Editing a nanobody against a Gleimia hominis nucleotidyltransferase family protein

The target is a nucleotidyltransferase family protein from Gleimia hominis: MTVLKDNGMYDPAVFGSSARQEDSDQSDLDIVVSTDKPLGFFSLAVVQEKLSNLVGVPVDLVYRQSLLPDVSKQIEQESIAI

The starting nanobody, numbered sequentially rather than by an antibody scheme: QVQLVESGGGVVQAGGSLRLSCAASGSTSNIAAEAWYRQAPGNVRRLVAAINVRDGDPNYEDSVRGRFTISRDNAENTVSLQMNSLKPEDTAIYYCNVMKLRRRYGYYKSSWGQGTQVTVSS

A model of the two together, with the target as the first chain:
């Protein structure tokens, strides 16, 4: 996905209620990505905006590198690579 | 949970001004950033302005820079968007957004308001 690649983000996966197929049509989509250089809030918001418009629902981006260890394990178990 | 209520939308002539407000209530701790987005008819939703809660540093999309001002009132837990020199192109539904740190998980999650209509007639 070019939007992610242009911003140094790689290995995207869906997690949370969407990955468990428990979401409603109006639920946010949670996407975890890897990055070597996290963006500031405005730049992150721009990337989330672009992704949201591509997928048709609000997107929250989460950095793997920021996750607490037990949360990281939980997300790895349920995530679906995209 | 955070509840967001936008207000201040309406109909205004080109060249006029409006001030939007967004009141946050509920679980408002750990809000890191607040933003305004807009969606014009037939178009995708676009970021307009954002403000970092900790240092108050604002950022703007190029088409509104110099005309719009985002500000935050820490005492009232509100974020505002002062819109001056309005153009018909600014016609859209304006949405408030907050990014809140979920400390237990180590990541941020967005909450959205329901939107307020701004209509700029020529």
């Amino acid at each position: 996905m070019t939007v992610l690649k242009d911003n140094g983000m790689y290995d995207p996966a869906v997690f949370g209620s969407s990955a468990r197929q428990e979401d409603s049509d109006q639920s946010d989509l949670d996407i975890v990505v890897s990055t070597d250089k996290p963006l500031g809030f405005f730049s992150l918001a721009v990337v989330q905006e672009k992704l949201s418009n591509l997928v048709g629902v609000p997107v929250d981006l989460v950095y793997r590198q920021s996750l607490l260890p037990d949360v990281s394990k939980q997300i790895e178990q349920e995530s679906i690579a995209i | 949970q955070v509840q967001l209520v936008e207000s201040g939308g309406g109909v205004v002539q080109a060249g006029g001004s409006l001030r939007l407000s967004c009141a946050a209530s509920g679980s408002t701790s750990n809000i890191a950033a607040e933003a305004w987005y807009r969606q014009a008819p037939g178009n995708v939703r676009r970021l307009v302005a954002a403000i970092n809660v900790r240092d108050g540093d604002p950022n703007y999309e190029d088409s509104v820079r110099g005309r719009f001002t985002i500000s935050r009132d820490n005492a009232e837990n509100t974020v505002s968007l002062q819109m001056n020199s309005l153009k018909p192109e600014d016609t859209a539904i304006y949405y408030c957004n907050v990014m809140k740190l979920r400390r237990r998980y180590g990541y941020y999650k967005s909450s959205w308001g329901q939107g307020t209509q701004v209509t700029v007639s020529s």

Every structure and outcome here is a computed prediction, not a measurement.

1. In the binder's CDR3 loop, Arg104 grazes the target's Leu68 and Val71, and the Gly106 backbone hydrogen-bonds to target Ser66. Would Arg104→Gln/Gly106→Thr bind better or worse than the starting design? Far worse, by prediction, so the start remains the current lead. No reliable binding arrangement emerges. Glycine may allow a backbone turn that threonine resists, though either edit could be responsible.

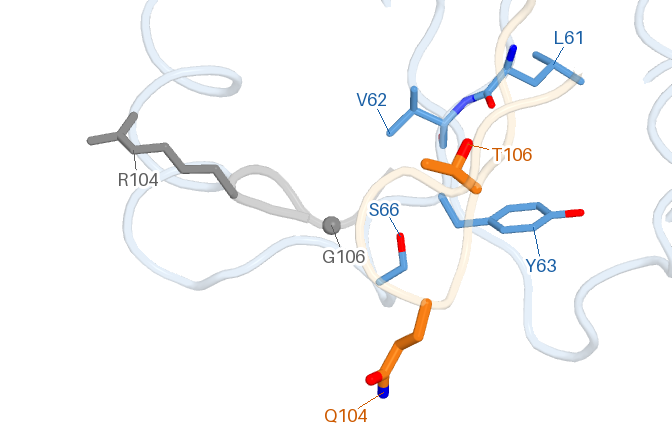
Arg104→Gln/Gly106→Thr overlaid on the earlier pose, with old side chains gray, new ones orange and target Leu61, Val62, Tyr63 and Ser66 blue. Only one of the repeated predictions is pictured each time, with dashes for its possible hydrogen bonds; some don't hold up in repeat predictions, and the text doesn't count them.

2. The binder's Tyr105 rests on target Val71 and its Tyr108 on target Phe41, both helical residues. Can you tell whether Tyr105→Arg/Tyr108→Pro damages the interface? Yes, predicted binding suffers badly, and the edits are dropped. The variant cannot be placed with confidence. Proline removes an aromatic ring and constrains the backbone, which may distort CDR3.

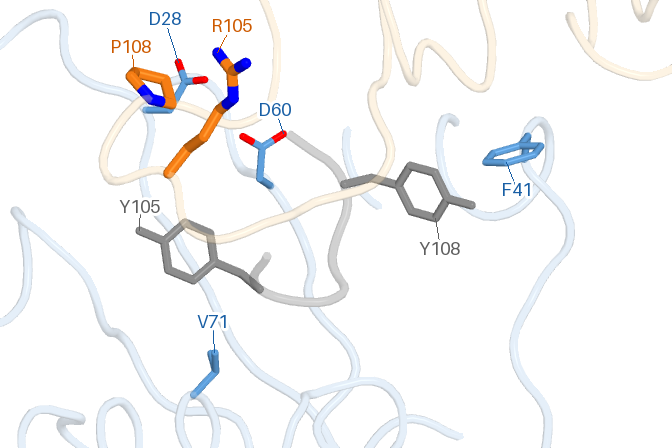
Tyr105→Arg/Tyr108→Pro overlaid on the earlier pose, with target Asp28, Phe41, Asp60 and Val71.

3. Target Phe41 also meets the binder's Ala33 in CDR1 and, faintly, Asn52 in CDR2. Does Ala33→Val/Asn52→Ser gain or lose affinity? Neither: computed affinity is about the same, and the current lead stays. Both new residues lie against Phe41, but these small side chains apparently add little overall.

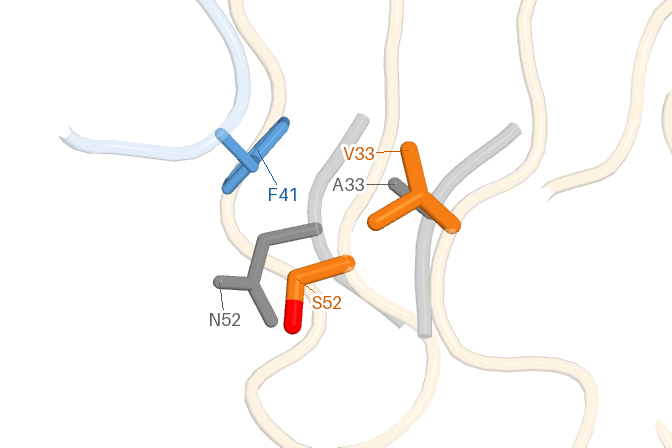
Ala33→Val/Asn52→Ser beside target Phe41.

4. The binder's Ala50, in CDR2, just reaches target Phe42, while its Tyr108 leans on neighboring Phe41. Would you expect Ala50→Asp/Tyr108→His to loosen the binder's hold? Yes, the modelled hold loosens, and neither edit is kept. There is no dependable pose to inspect, but burying a charged aspartate against phenylalanine would plausibly be costly.

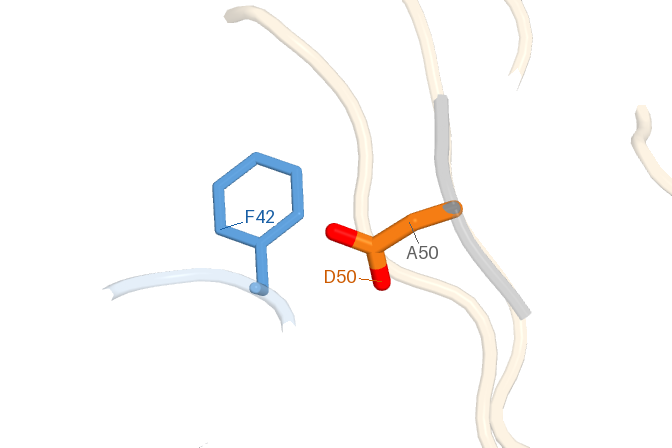
Ala50→Asp overlaid on the earlier pose, with target Phe42.

5. The binder's Tyr107, in CDR3, sits among the target's Phe15, Val62 and Leu67, and its Ala50 skims target Phe42. Does Ala50→Thr/Tyr107→His strengthen binding? No, predicted binding weakens, and the current lead stands. The new contacts are uncertain. Histidine, smaller and more polar, may cover that hydrophobic patch less well, although threonine could share the blame.

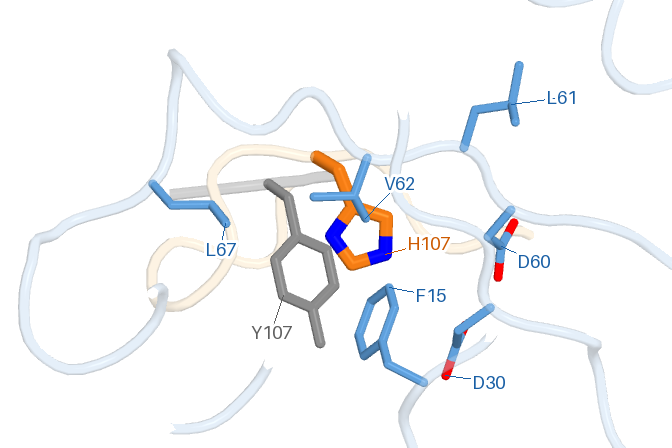
Tyr107→His with target residues including Phe15, Val62 and Leu67.

6. The binder's Tyr105 covers target Val71, and its Tyr107 covers target Phe15, Val62 and Leu67. Does Tyr105→Met/Tyr107→Ile weaken or strengthen the association? It weakens the computed association and is set aside. No clear pose results. Both replacements are hydrophobic, which suggests that shape matters here as well as oiliness.

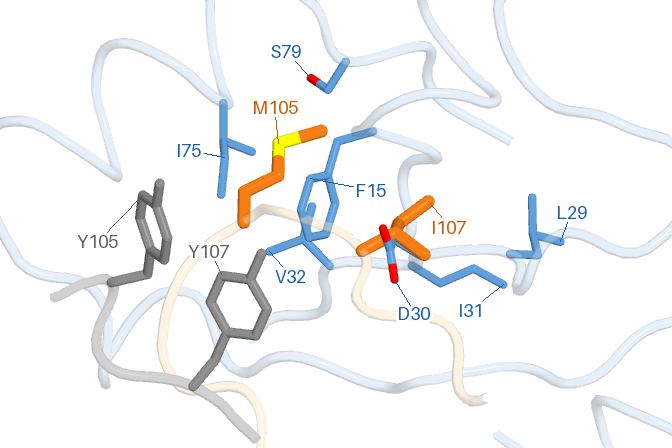
Tyr105→Met/Tyr107→Ile overlaid on the earlier pose, with target residues including Phe15, Val32 and Ile75.

7. Take the same binder tyrosines, one on target Val71 and the other on the patch around target Phe15. Would Tyr105→Phe/Tyr107→His bind better or worse than the current lead? The prediction is far worse, so neither edit stays. The binder's placement is again unresolved. Histidine at 107 has now appeared in two setbacks, making it a suspect, but the loss of Tyr105's hydroxyl may also count.

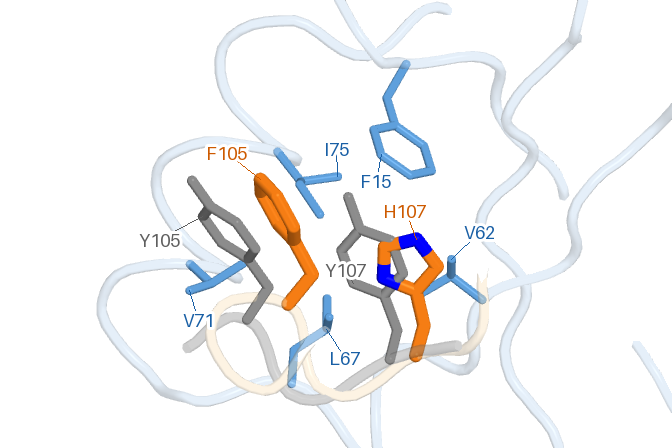
Tyr105→Phe/Tyr107→His with target Phe15, Val62, Leu67, Val71 and Ile75.

8. The binder's Ala33 touches target Phe41, which its Asn52 only brushes. Can you tell whether Ala33→Leu/Asn52→Glu harms the interface? No, predicted binding benefits greatly, and this becomes the current lead. Both new side chains press against Phe41. Elsewhere, binder Met99 gains contact with target Leu44 and Ala45, and binder Tyr105 forms a backbone-to-backbone hydrogen bond with target Leu68. The longer side chains probably enclose Phe41 more fully than valine and serine do in trial 3, though neither edit can be credited alone.

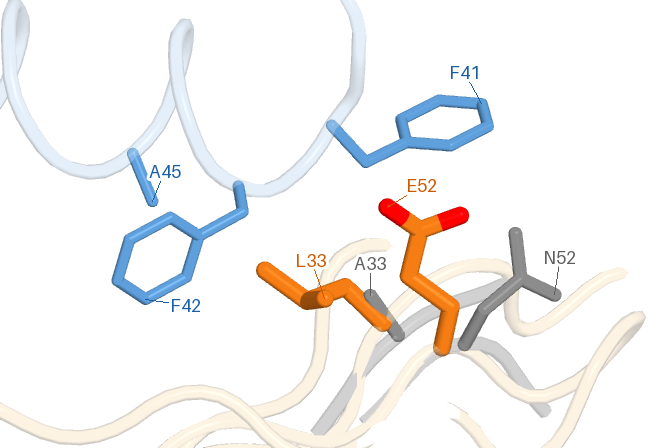
Ala33→Leu/Asn52→Glu with target Phe41, Phe42 and Ala45.

9. The binder's Tyr107 occupies its hydrophobic patch, while its Ser110 hydrogen-bonds through backbone and side chain to Asp60, on a target strand. Does Tyr107→Ile/Ser110→His gain or lose affinity? It loses predicted affinity and is discarded. Ile107 retains target Val62 and Leu67 but misses Phe15, His110 bonds to target Gln48 instead of Asp60, and the backbone bond to target Leu68 disappears. Isoleucine seems too short to span the patch, and histidine may be too bulky beside Asp60.

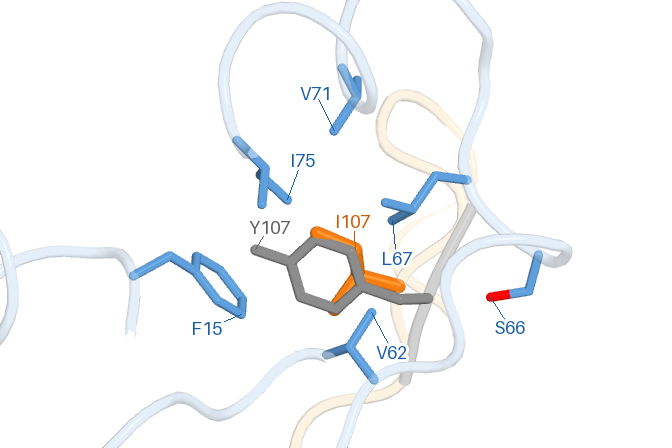
Tyr107→Ile with target residues including Phe15, Val62 and Leu67.

10. The binder's Tyr105 contacts target Val71 and the backbone of Leu68, and its Ser110 holds target Asp60. Would you expect Tyr105→Arg/Ser110→Thr to loosen the hold? No, the modelled hold tightens, and both edits join the current lead. Arg105 gives up the Leu68 bond but stays on Val71 and hydrogen-bonds to target Gln74. Thr110 preserves serine's bonding, and binder Lys109 settles against Asp60. Arginine may suit this helix by offering a nonpolar stem and a polar tip, though its effect is not separated from threonine's.

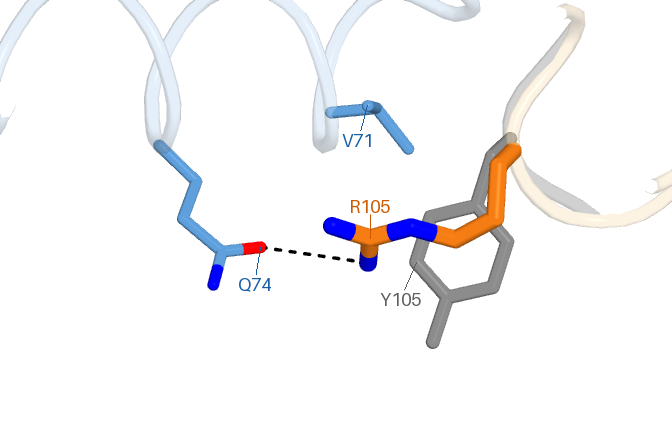
Tyr105→Arg with target Val71 and Gln74.

11. The binder's Tyr107 lies on target Phe15, Val62 and Leu67, and its Tyr108 on target Phe41. Does Tyr107→Ala/Tyr108→Arg strengthen binding? No, computed binding is much weaker, and the current lead is unchanged. No trustworthy pose appears. Alanine likely leaves one hydrophobic patch bare, while arginine brings a charge to another.

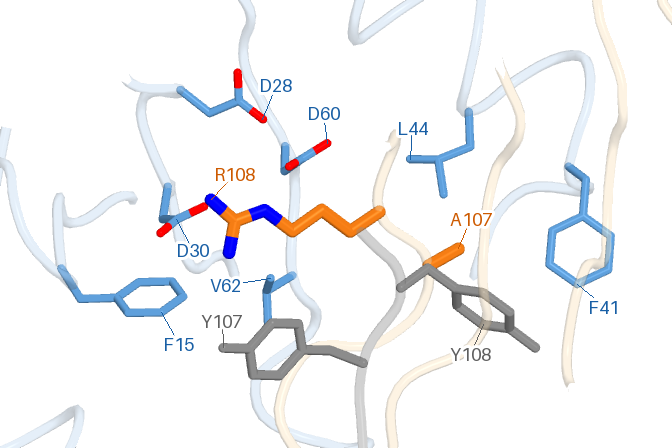
Tyr107→Ala/Tyr108→Arg overlaid on the earlier pose, with target residues including Phe15, Phe41 and Val62.

12. The binder's Leu101 and Arg102, in CDR3, make no lasting contact with the target. Does Leu101→Trp/Arg102→Asp weaken or strengthen the association? It is predicted to do neither, and is not adopted. The new residues also stay clear of the target. Binder Leu33, Tyr37 and Tyr107 pick up target Phe42, Glu49 and Ile75 respectively, while binder Arg105 loses target Val71 and Gly106 its bond to target Ser66. These indirect shifts may roughly cancel.

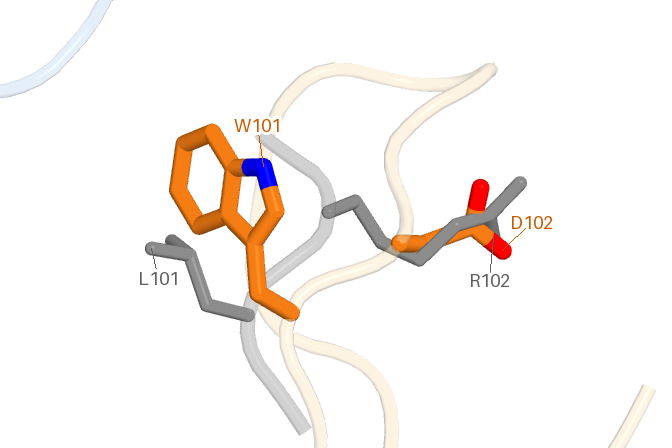
Leu101→Trp/Arg102→Asp, with no target residue near enough to draw.

13. The binder's Ala50 now sits against target Phe42, and its Tyr107 still spans target Phe15, Val62 and Leu67. Would Ala50→Ile/Tyr107→Pro bind better or worse than the current lead? It is predicted to bind far worse and is rejected. Its contacts cannot be read reliably. Proline probably sacrifices the ring's packing and bends the loop, and isoleucine may crowd Phe42.

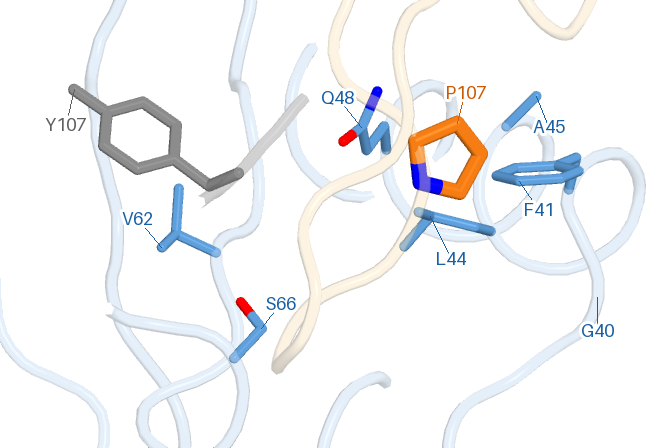
Tyr107→Pro overlaid on the earlier pose, with target residues including Phe41, Leu44 and Val62.

14. The binder's Tyr108 meets target Phe41, and its Thr110 bonds to target Asp60. Can you tell whether Tyr108→Pro/Thr110→Ser damages the interface? Yes, expected binding falls sharply, so the current lead stays. Pro108 only skims target Phe41 and Leu44, and Ser110 keeps the side-chain bond to Asp60 but lacks the backbone one. Binder Leu33 and Leu101 gain contact with target Phe42 and Phe41 respectively, without making up the loss. Since serine makes that backbone bond in earlier designs, proline is the likelier cause.

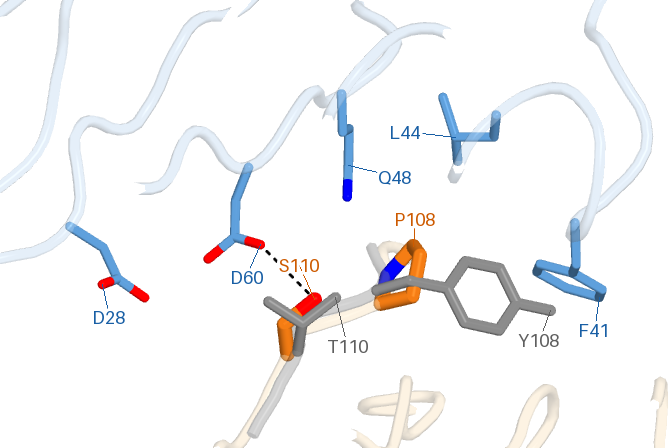
Tyr108→Pro/Thr110→Ser with target residues including Phe41, Leu44 and Asp60.

15. The binder's Ala32, in CDR1, and Tyr108 both touch target Phe41. Does Ala32→Lys/Tyr108→Leu gain or lose affinity? It gains predicted affinity and becomes the current lead. Both replacements remain on Phe41, while binder Lys109 loses its close packing with target Asp60 but keeps the salt bridge. The contacts do not clearly explain the gain. Leucine and lysine's long stem may simply fit the ring better.

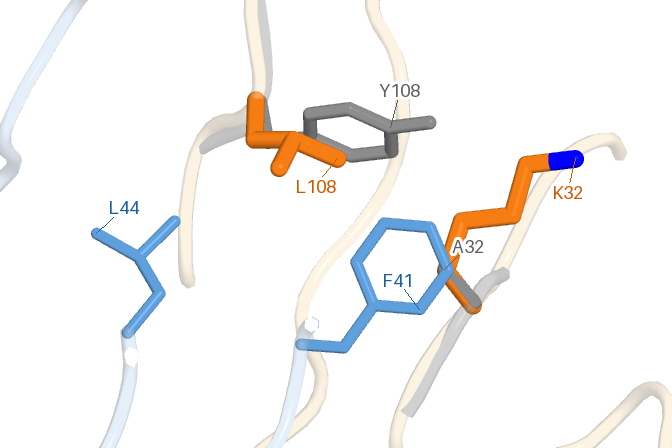
Ala32→Lys/Tyr108→Leu with target Phe41 and Leu44.

16. The binder's Leu33 bridges target Phe41 and Phe42, and its Ala50 adjoins Phe42. Would you expect Leu33→Ala/Ala50→Gly to loosen the hold? Yes, the modelled hold loosens greatly, and the edits are dropped. Ala33 reaches only Phe41, Gly50 scarcely meets Phe42, and binder Met99 loses contact with Phe41. Trimming both side chains probably leaves gaps around the rings.

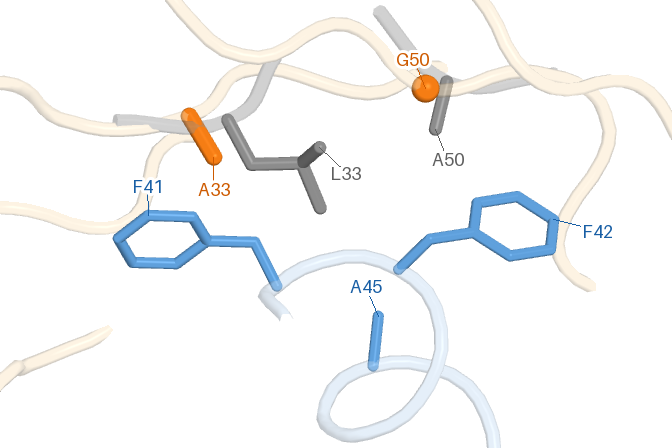
Leu33→Ala/Ala50→Gly with target Phe41, Phe42 and Ala45.

The best design overall comes from trial 15 and is predicted to bind far better than the start. It carries Ala32→Lys/Ala33→Leu/Asn52→Glu/Tyr105→Arg/Tyr108→Leu/Ser110→Thr.

Its sequence: QVQLVESGGGVVQAGGSLRLSCAASGSTSNIKLEAWYRQAPGNVRRLVAAIEVRDGDPNYEDSVRGRFTISRDNAENTVSLQMNSLKPEDTAIYYCNVMKLRRRRGYLKTSWGQGTQVTVSS

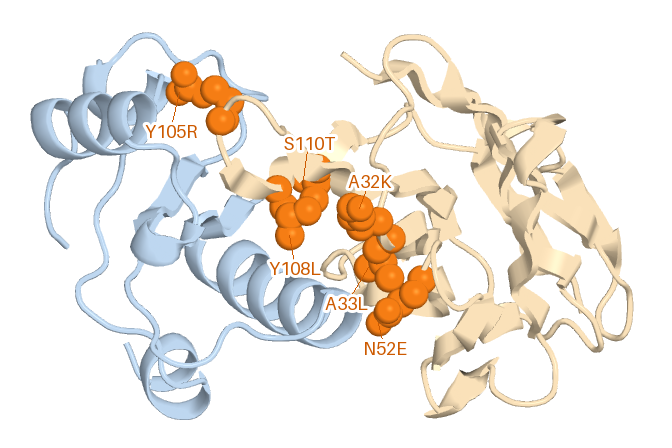
The whole final complex, with the target pale blue, the binder pale orange and side chains that differ from the start as orange spheres.

The predictions favor a binder that surrounds the target's Phe41 and Phe42 with nonpolar surface. Binder Leu33, Met99 and Leu108, with the long Lys32 and Glu52, enclose Phe41, while Leu33, Leu47, Ala50 and Asn59 meet Phe42. Position 108 needs no aromatic ring.

Along the binder's CDR3, they favor Arg105 reaching target Val71 and Gln74, Gly106 bonding to target Ser66, and Tyr107 spanning target Phe15, Val62 and Leu67. A small hydroxyl side chain at binder position 110 suits target Asp60, and binder Lys109, never edited, pairs with target Asp28, Asp30 and Asp60.

Because the edits come in pairs, the warnings are inferences. In the binder, the predictions disfavor replacing Tyr107, putting proline at 108, changing Arg104 and Gly106 together, straying from alanine at 50, and shrinking the side chains at 33 and 50 that help cover the target's paired phenylalanines.